Reshaping a minibinder against MhqR

The target is MhqR, a helix-turn-helix transcriptional regulator from Bacillus subtilis. The modelled binding site combines one face of its N-terminal helix with a second patch formed by a loop and nearby helices.

Target sequence: MTEKSLKLFIVLSRAYRSINDHMNKHIHKHGLNPTEFAVLELLYHKGDQPLQQIGDKILLASGSITYVVDKLEQKELLIRKASPTDRRVTFAQITEKGIGLLNDIFPDHAAEIDEMISVLSEEEVEMCTEMLKRVGLNAKQFHNK

Starting minibinder, 63 residues: SKKLTAEERIQILYDQYKEAVEELRKAGEKDPDPYNQARDNFFFSTVDVLYNKYLGEDDEEEQ

Backbone model:
Amino acid sequence: MTEKSLKLFIVLSRAYRSINDHMNKHIHKHGLNPTEFAVLELLYHKGDQPLQQIGDKILLASGSITYVVDKLEQKELLIRKASPTDRRVTFAQITEKGIGLLNDIFPDHAAEIDEMISVLSEEEVEMCTEMLKRVGLNAKQFHNK
Amino acid sequence: SKKLTAEERIQILYDQYKEAVEELRKAGEKDPDPYNQARDNFFFSTVDVLYNKYLGEDDEEEQ
Repeated sequence: MTEKSLKLFIVLSRAYRSINDHMNKHIHKHGLNPTEFAVLELLYHKGDQPLQQIGDKILLASGSITYVVDKLEQKELLIRKASPTDRRVTFAQITEKGIGLLNDIFPDHAAEIDEMISVLSEEEVEMCTEMLKRVGLNAKQFHNK
Repeated sequence: SKKLTAEERIQILYDQYKEAVEELRKAGEKDPDPYNQARDNFFFSTVDVLYNKYLGEDDEEEQ
């Protein structure tokens, strides 16, 4: 095992954890847990989704996507719709209230990320972004094997 | 003692993770979030053990 590659993995993992923990605290202040936020974010950016596809795209260790959708519907942040072509298929759609909540969260999210990254110069950010993108694309190929 | 190897510490973390998941299942927990947290806690606690081993004063001294 190459020690330098392991050190890179360790440092990357710890940096991600630190940023993610901070952002999760921000999400909790708005009355959401990270899984609920991930579902809303998916619907916000990708539009209406079948519940099964939401479950597939949100990498759950265990538990029920139906439970998360129920809670978000109870909070009036999404609604269920039956597919007009297959009534056994249920779609989730983000509501105006859900969109409004995310519009309140996103600017603060961006500002917090920028502050945490600001220890790097613009050139360092660009270089780091390119290097991590190459690693990520290469790692994605292993998933397909 | 504080003389556990990294591997022994990781095994303890894994056993704690299994116990946490079992308690969630016994409680009938349907929310994915606590399960994701348990998985993430195990993963990142393992990374912390590895950090101490390779980047800090760590378990390889057996100290």

The binder's second helix lies along the target's helix from Leu6 to Arg17. The beginning of that binder helix and the loop before it meet target Asn33, Thr35, Tyr67, Val68 and the loop from Leu59 to Ser64. All structures and binding effects described here come from prediction, and none from measurement. Each mutant is made from the running best, initially the starting design, and compared with it. Replacements are always in the binder.

1. What does K2D+E19A+N36I do, given that binder Asn36 hydrogen-bonds to target Thr35 and the Ala61 backbone, while the other two positions make no lasting contact? Predicted binding is about the same, and the starting design stays. Ile36 only grazes target Thr35 and Leu60, while binder Asp48 gains a salt bridge to target Arg17. The asparagine's hydrogen bonds appear either dispensable or compensated.

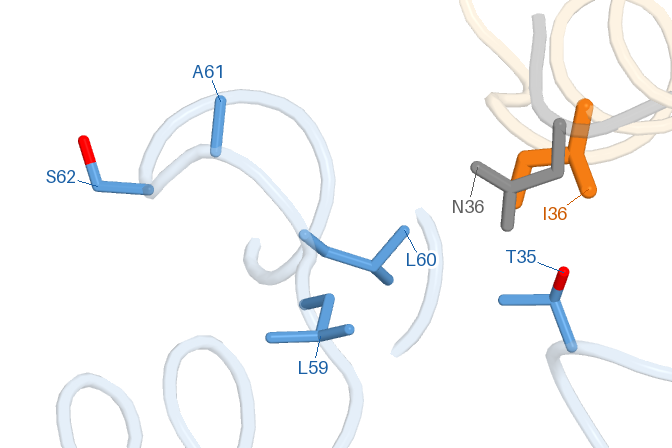
N36I near target Thr35, Leu60 and Ala61, with the old side chain gray, the new one orange and target residues blue. These views use one predicted model apiece and draw its polar contacts as dashes; the text goes by what most predictions agree on, which may be fewer bonds.

2. Binder Lys30 rests on target Tyr67 and shares a backbone hydrogen bond with target Ser64, while binder Asp33 touches target Asn33 and hydrogen-bonds to Thr35. How does K30P+D33E fare? Predicted affinity rises, and this mutant becomes the running best. Pro30 keeps the lysine's contacts, and Glu33 adds packing against target Pro34 and a hydrogen bond to the Thr35 backbone. Glutamate's extra length probably brings its carboxylate to the start of that target helix, and proline may stiffen the binder's loop, though their effects are not separated.

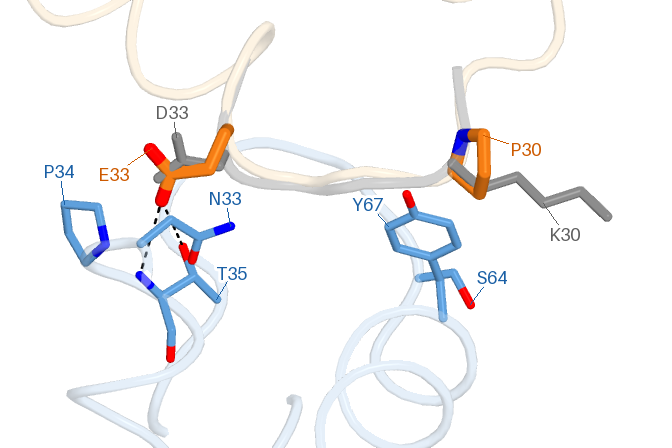
D33E and K30P with target Asn33, Pro34, Thr35, Ser64 and Tyr67.

3. What follows from V47L+D48T, where binder Val47 sits against target Ile10, Ser13 and Arg14, and binder Asp48 forms salt bridges with target Arg14 and Arg17? Predicted binding is far weaker, and no reliable bound arrangement emerges. Leucine may crowd a space suited to valine, and threonine has no charge to offer the arginines; either could be responsible.

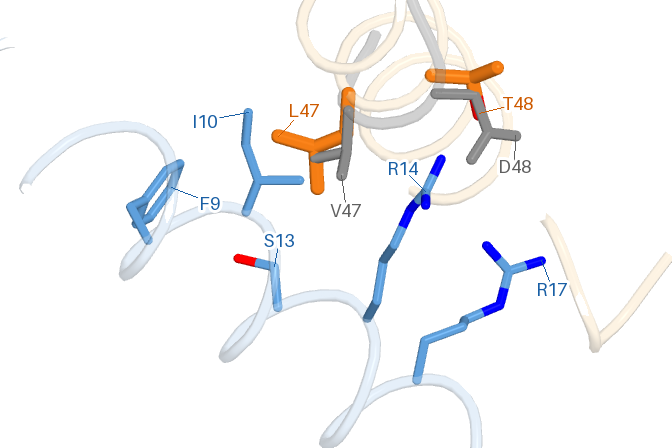
V47L and D48T with target Ile10, Ser13, Arg14 and Arg17.

4. Binder Pro30 meets target Ser64 and Tyr67, binder Phe44 covers target Ser13, Tyr16 and Arg17, and binder Glu62 has no regular partner. What does P30K+F44Y+E62Q change? Predicted affinity holds level, so the running best stays. Lys30 keeps the proline's contacts, and Tyr44 retains target Ser13 and Arg17 but leaves Tyr16. Either ring seems acceptable here, and the tolerated return of lysine hints that Glu33 matters more in mutant 2.

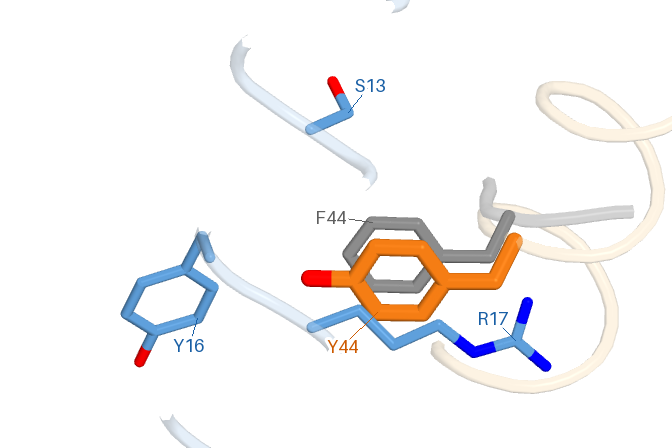
F44Y with target Ser13, Tyr16 and Arg17.

5. How does E33D+T46F+V47L+L55F compare? In the binder, Glu33 bonds to target Thr35, Thr46 lacks a steady contact, Val47 meets target Ile10, Ser13 and Arg14, and Leu55 touches target Lys7 and Ile10. The mutant underperforms greatly in silico and cannot be placed on the target with confidence. It shares V47L with mutant 3, which suggests crowding, although the shorter acid or the added rings could contribute.

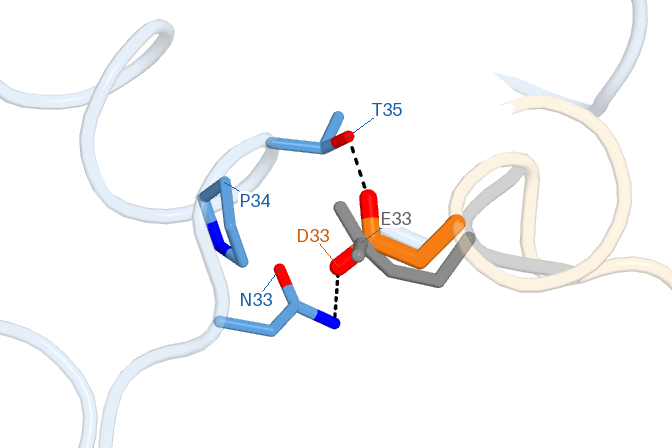
E33D with target Asn33, Pro34 and Thr35.

6. Binder Tyr54 lies against target Leu6 and Ile10, binder Pro30 meets target Ser64 and Tyr67, and binder Ala6 has no stable contact. What comes of A6P+P30K+Y54F? Predicted binding is probably weaker, and the mutant is set aside. Lys30 preserves the loop's contacts, but Phe54 keeps only target Leu6. Looser packing on target Ile10 is one possible cause, and a proline in the binder's first helix is another.

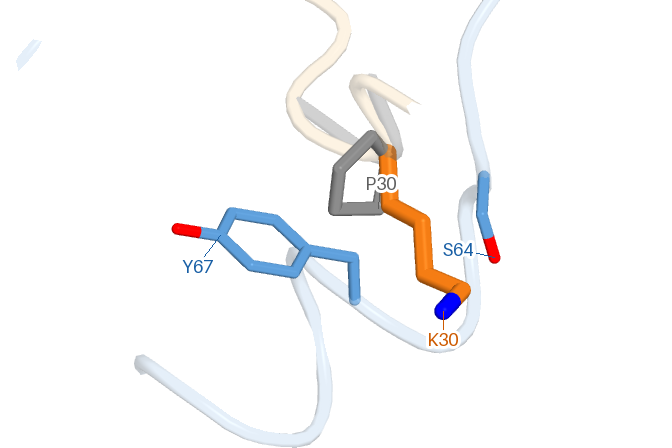
P30K with target Ser64 and Tyr67.

7. What happens with E33R+D48Y, which replaces the binder's acids facing target Thr35 and target Arg14 and Arg17, respectively? Predicted affinity falls steeply, leaving no dependable model of the complex. Arginine's side chain cannot accept a hydrogen bond as glutamate's does, and tyrosine cannot form salt bridges, so both polar anchors are plausibly lost.

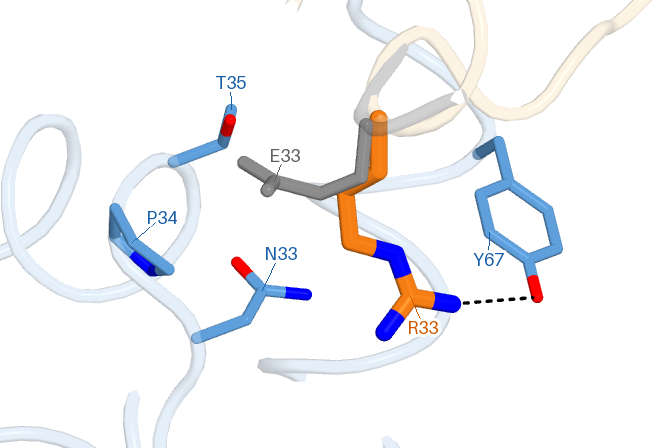
E33R with target Asn33, Pro34, Thr35 and Tyr67.

8. Binder Asn36 hydrogen-bonds to target Thr35, binder Leu55 touches target Lys7 and Ile10, and binder Thr46 has no steady partner. Where does N36I+T46V+L55F land? It slightly outperforms the running best in silico and takes its place. Phe55 keeps the leucine's contacts and also reaches target Val11, while Ile36 just brushes target Thr35 and Val46 remains unengaged. The ring's broader nonpolar coverage is a likely benefit, though it is not tested alone.

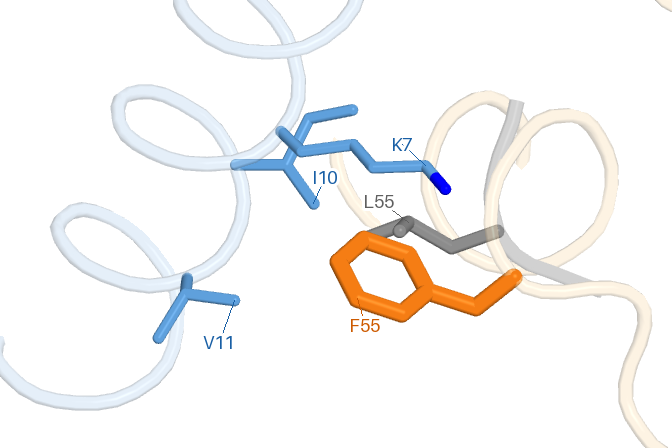
L55F with target Lys7, Ile10 and Val11.

9. What is the effect of D31N+E33D+Y54F? Binder Asp31 touches target Tyr67, binder Glu33 bonds to the side chain and backbone of target Thr35, and binder Tyr54 now spans target Glu3, Leu6, Lys7 and Ile10. Predicted binding is much weaker. Asn31 and Phe54 keep the same partners, whereas Asp33 bonds to target Asn33 and Thr35 but misses the Thr35 backbone. Shorter reach may explain part of the loss, with the missing charge at 31 or hydroxyl at 54 perhaps adding to it.

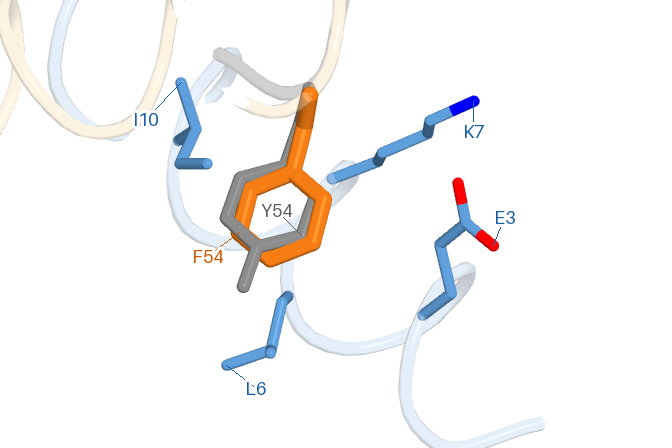
Y54F with target Glu3, Leu6, Lys7 and Ile10.

10. How does K2D+K3G+K26A+E57P fare, when none of the replaced residues is in steady contact with the target? Predicted affinity is essentially unchanged, and nothing is carried forward. The new residues also stay out of the interface, which probably explains the tolerance. Binder Glu62 gains a salt bridge to target Arg14, without evident benefit.

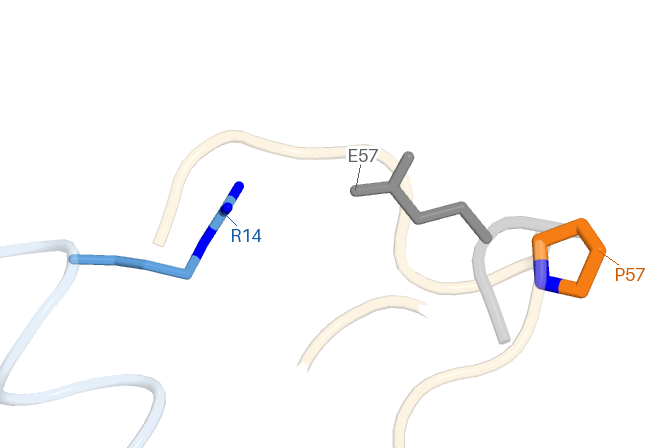
E57P with target Arg14.

11. And what of K3G+E57P alone, at two binder loop positions without lasting target contacts? This mutant matches the running best in silico and is not adopted. Neither new residue engages the target, though binder Glu60 now pairs with target Arg14. A salt bridge from a presumably mobile tail may be worth little.

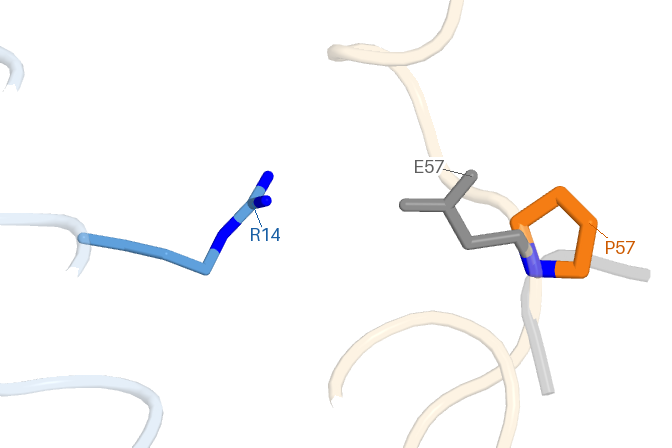
E57P shown with Arg14 of the target.

12. Binder Tyr51 leans on target Ile10 and Arg14, and binder Phe55 on target Lys7, Ile10 and Val11. What does Y51I+F55Y do? Predicted affinity falls sharply, and the binder's placement becomes uncertain. Isoleucine lacks a flat ring to lay against arginine, and a hydroxyl at 55 may be unwelcome on a largely nonpolar patch.

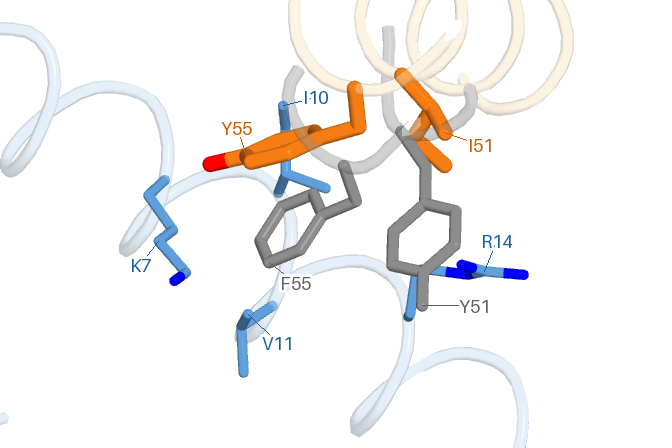
F55Y and Y51I with target Lys7, Ile10, Val11 and Arg14.

13. What results from K2E+E19A+P30K+V46T, where the only steady contact among the replaced residues is that of Pro30 with target Tyr67? The mutant underperforms in silico. Lys30 still touches that tyrosine and the other new residues remain unengaged, but binder Tyr54 loses target Ile10. The contacts offer no clear explanation, especially since P30K is tolerated in mutant 4.

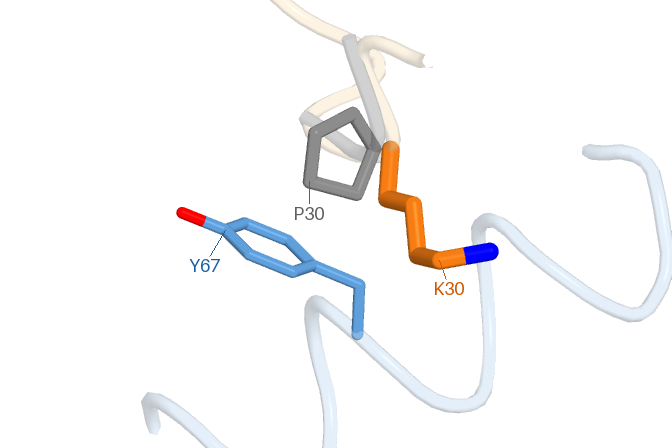
P30K with target Tyr67.

14. Binder Val47 nestles among target Ile10, Ser13 and Arg14, while binder Phe55 covers target Lys7, Ile10 and Val11. How does V47Y+F55D turn out? Predicted binding is far weaker, with no trustworthy complex to inspect. Tyrosine is probably too bulky for the valine's place, and aspartate would put a charge against nonpolar side chains, even with target Lys7 nearby.

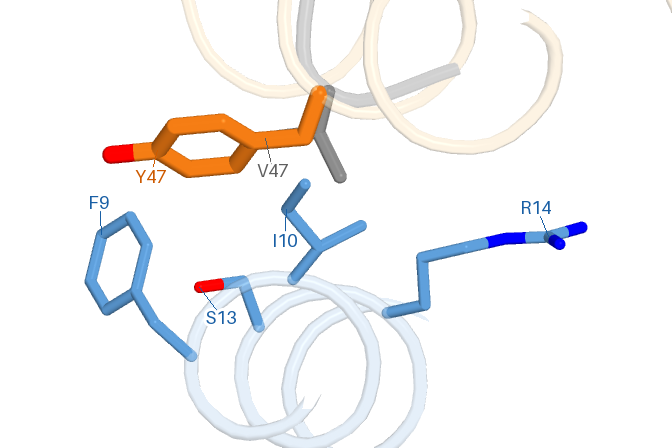
V47Y with target Phe9, Ile10, Ser13 and Arg14.

15. What does S45Q+Y51F bring, given that binder Ser45 has no regular partner and binder Tyr51 contacts target Ile10 and Arg14? Predicted affinity falls slightly. Phe51 keeps the same neighbours and Gln45 gains none, so the contacts do not explain the dip. Beside mutant 12, the result suggests that the ring may matter more than its hydroxyl.

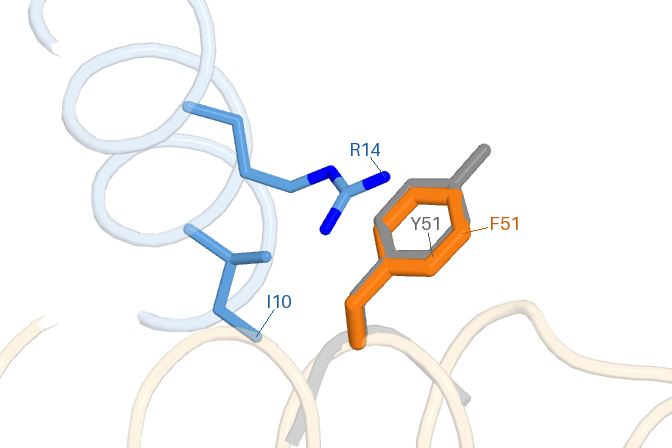
Y51F with target Ile10 and Arg14.

16. How does K2D+E19A+E23A+R25E compare, when it replaces residues in the binder's N-terminal loop and first helix that make no lasting target contact? Predicted binding is stronger, making this the running best. Of the new residues only Glu25 reaches the target, grazing Ser62. Binder Pro30 regains its backbone hydrogen bond with target Ser64, and binder Pro32 trades target Leu60, Ser64 and Tyr67 for Leu59 and Gly63. The gain may be indirect, through a reseated loop. K2D and E19A appear earlier without benefit, pointing tentatively to E23A or R25E.

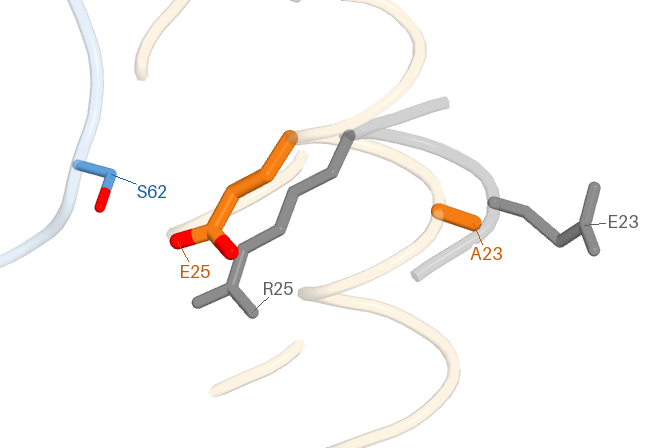
R25E and E23A with target Ser62.

17. Binder Asp31 touches target Tyr67, and binder Val47 and Tyr51 share target Ile10 and Arg14. What follows from D31F+V47M+Y51F? The mutant underperforms by a wide margin in silico and finds no convincing position on the target. Because the earlier mutant carrying Y51F loses little, the long methionine or the bulky Phe31 is the likelier cause.

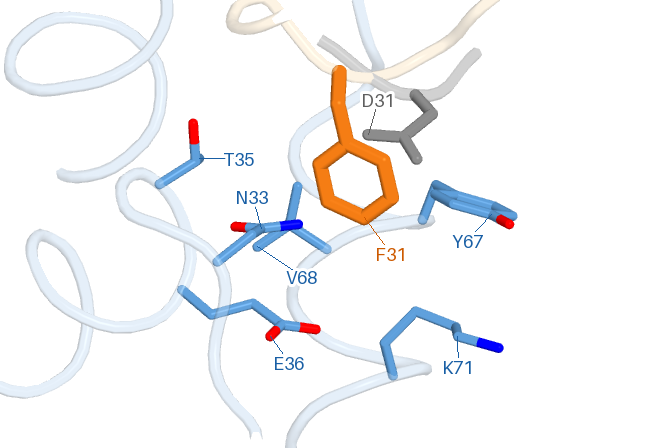
D31F with target Asn33, Thr35, Glu36 and Tyr67.

18. What does P32H+V47Q+Y54D do? Binder Pro32 fits among target Thr35, Leu59, Gly63 and Val68, while binder Val47 and Tyr54 flank target Ile10. Predicted affinity falls heavily, and the model gives no reliable contacts. Histidine may not fit the proline's niche, and glutamine and aspartate would replace nonpolar packing with groups that prefer water.

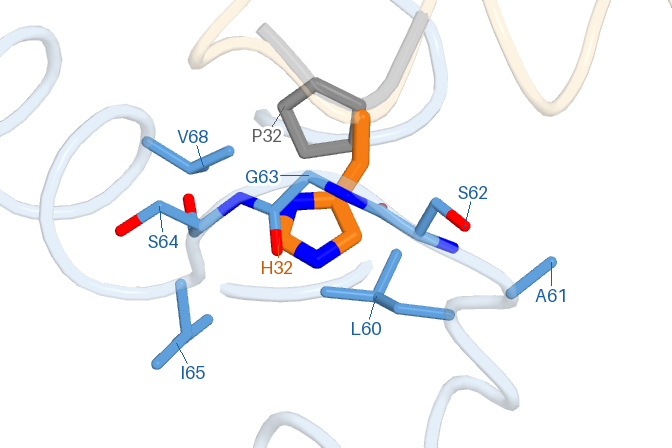
P32H with target Leu60, Gly63, Ser64 and Val68.

19. Binder Tyr35 lies on target Ser62 and Gly63, and binder Phe44, Val47 and Tyr51 line the target's helix from Ile10 to Arg17. How does Y35T+F44E+V47M+Y51I fare? Predicted binding is much weaker, and the bound arrangement is unresolved. Removing three rings while lengthening residue 47 probably spoils the fit, whatever attraction Glu44 might have for target Arg17.

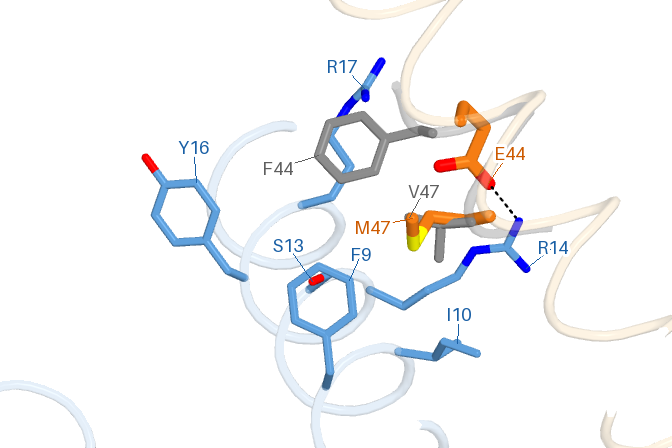
V47M and F44E with target Ile10, Ser13, Arg14, Tyr16 and Arg17.

The overall best is mutant 16, which carries K2D+E19A+E23A+R25E+K30P+D33E+N36I+T46V+L55F. It far outperforms the starting design in silico, and its interface is predicted with moderate confidence.

Final sequence: SDKLTAEERIQILYDQYKAAVEALEKAGEPDPEPYIQARDNFFFSVVDVLYNKYFGEDDEEEQ

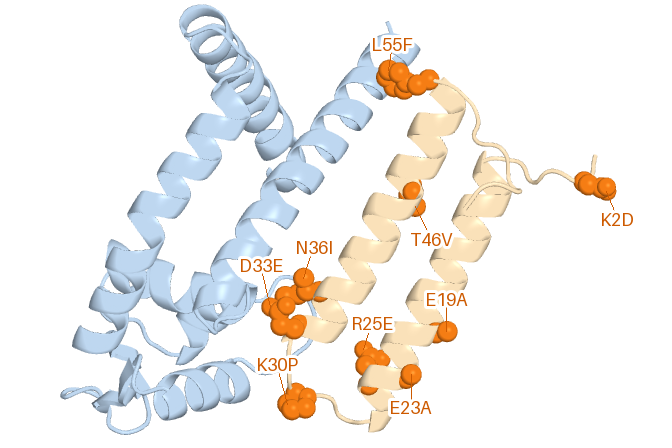
The final complex, with the target pale blue, the binder pale orange and side chains that differ from the start as orange spheres.

Along MhqR's N-terminal helix, the predictions favor a nonpolar, largely aromatic stripe on the binder. Phe43 and Phe44 cover target Phe9, Ser13, Tyr16 and Arg17, while binder Val47, Leu50, Tyr51, Tyr54 and Phe55 surround target Ile10. Position 47 appears to need compact valine, position 44 also accepts tyrosine, and an acid at 48 complements target Arg14 and Arg17.

At the second patch, they favor binder Glu33, long enough to reach the backbone of target Thr35, with binder Pro32 and Tyr35 against the target's loop and binder Pro30 and Asp31 against target Tyr67. Binder position 36 need not form a hydrogen bond.

The predictions argue against larger side chains at binder position 47, shortening or reversing the acid at 33, removing the charge at 48, giving up the rings at 51 and 54, and placing polar groups at 55. Each warning rests on mutants with several replacements, and the most consistent concerns Val47: every mutant that replaces it has far weaker predicted binding.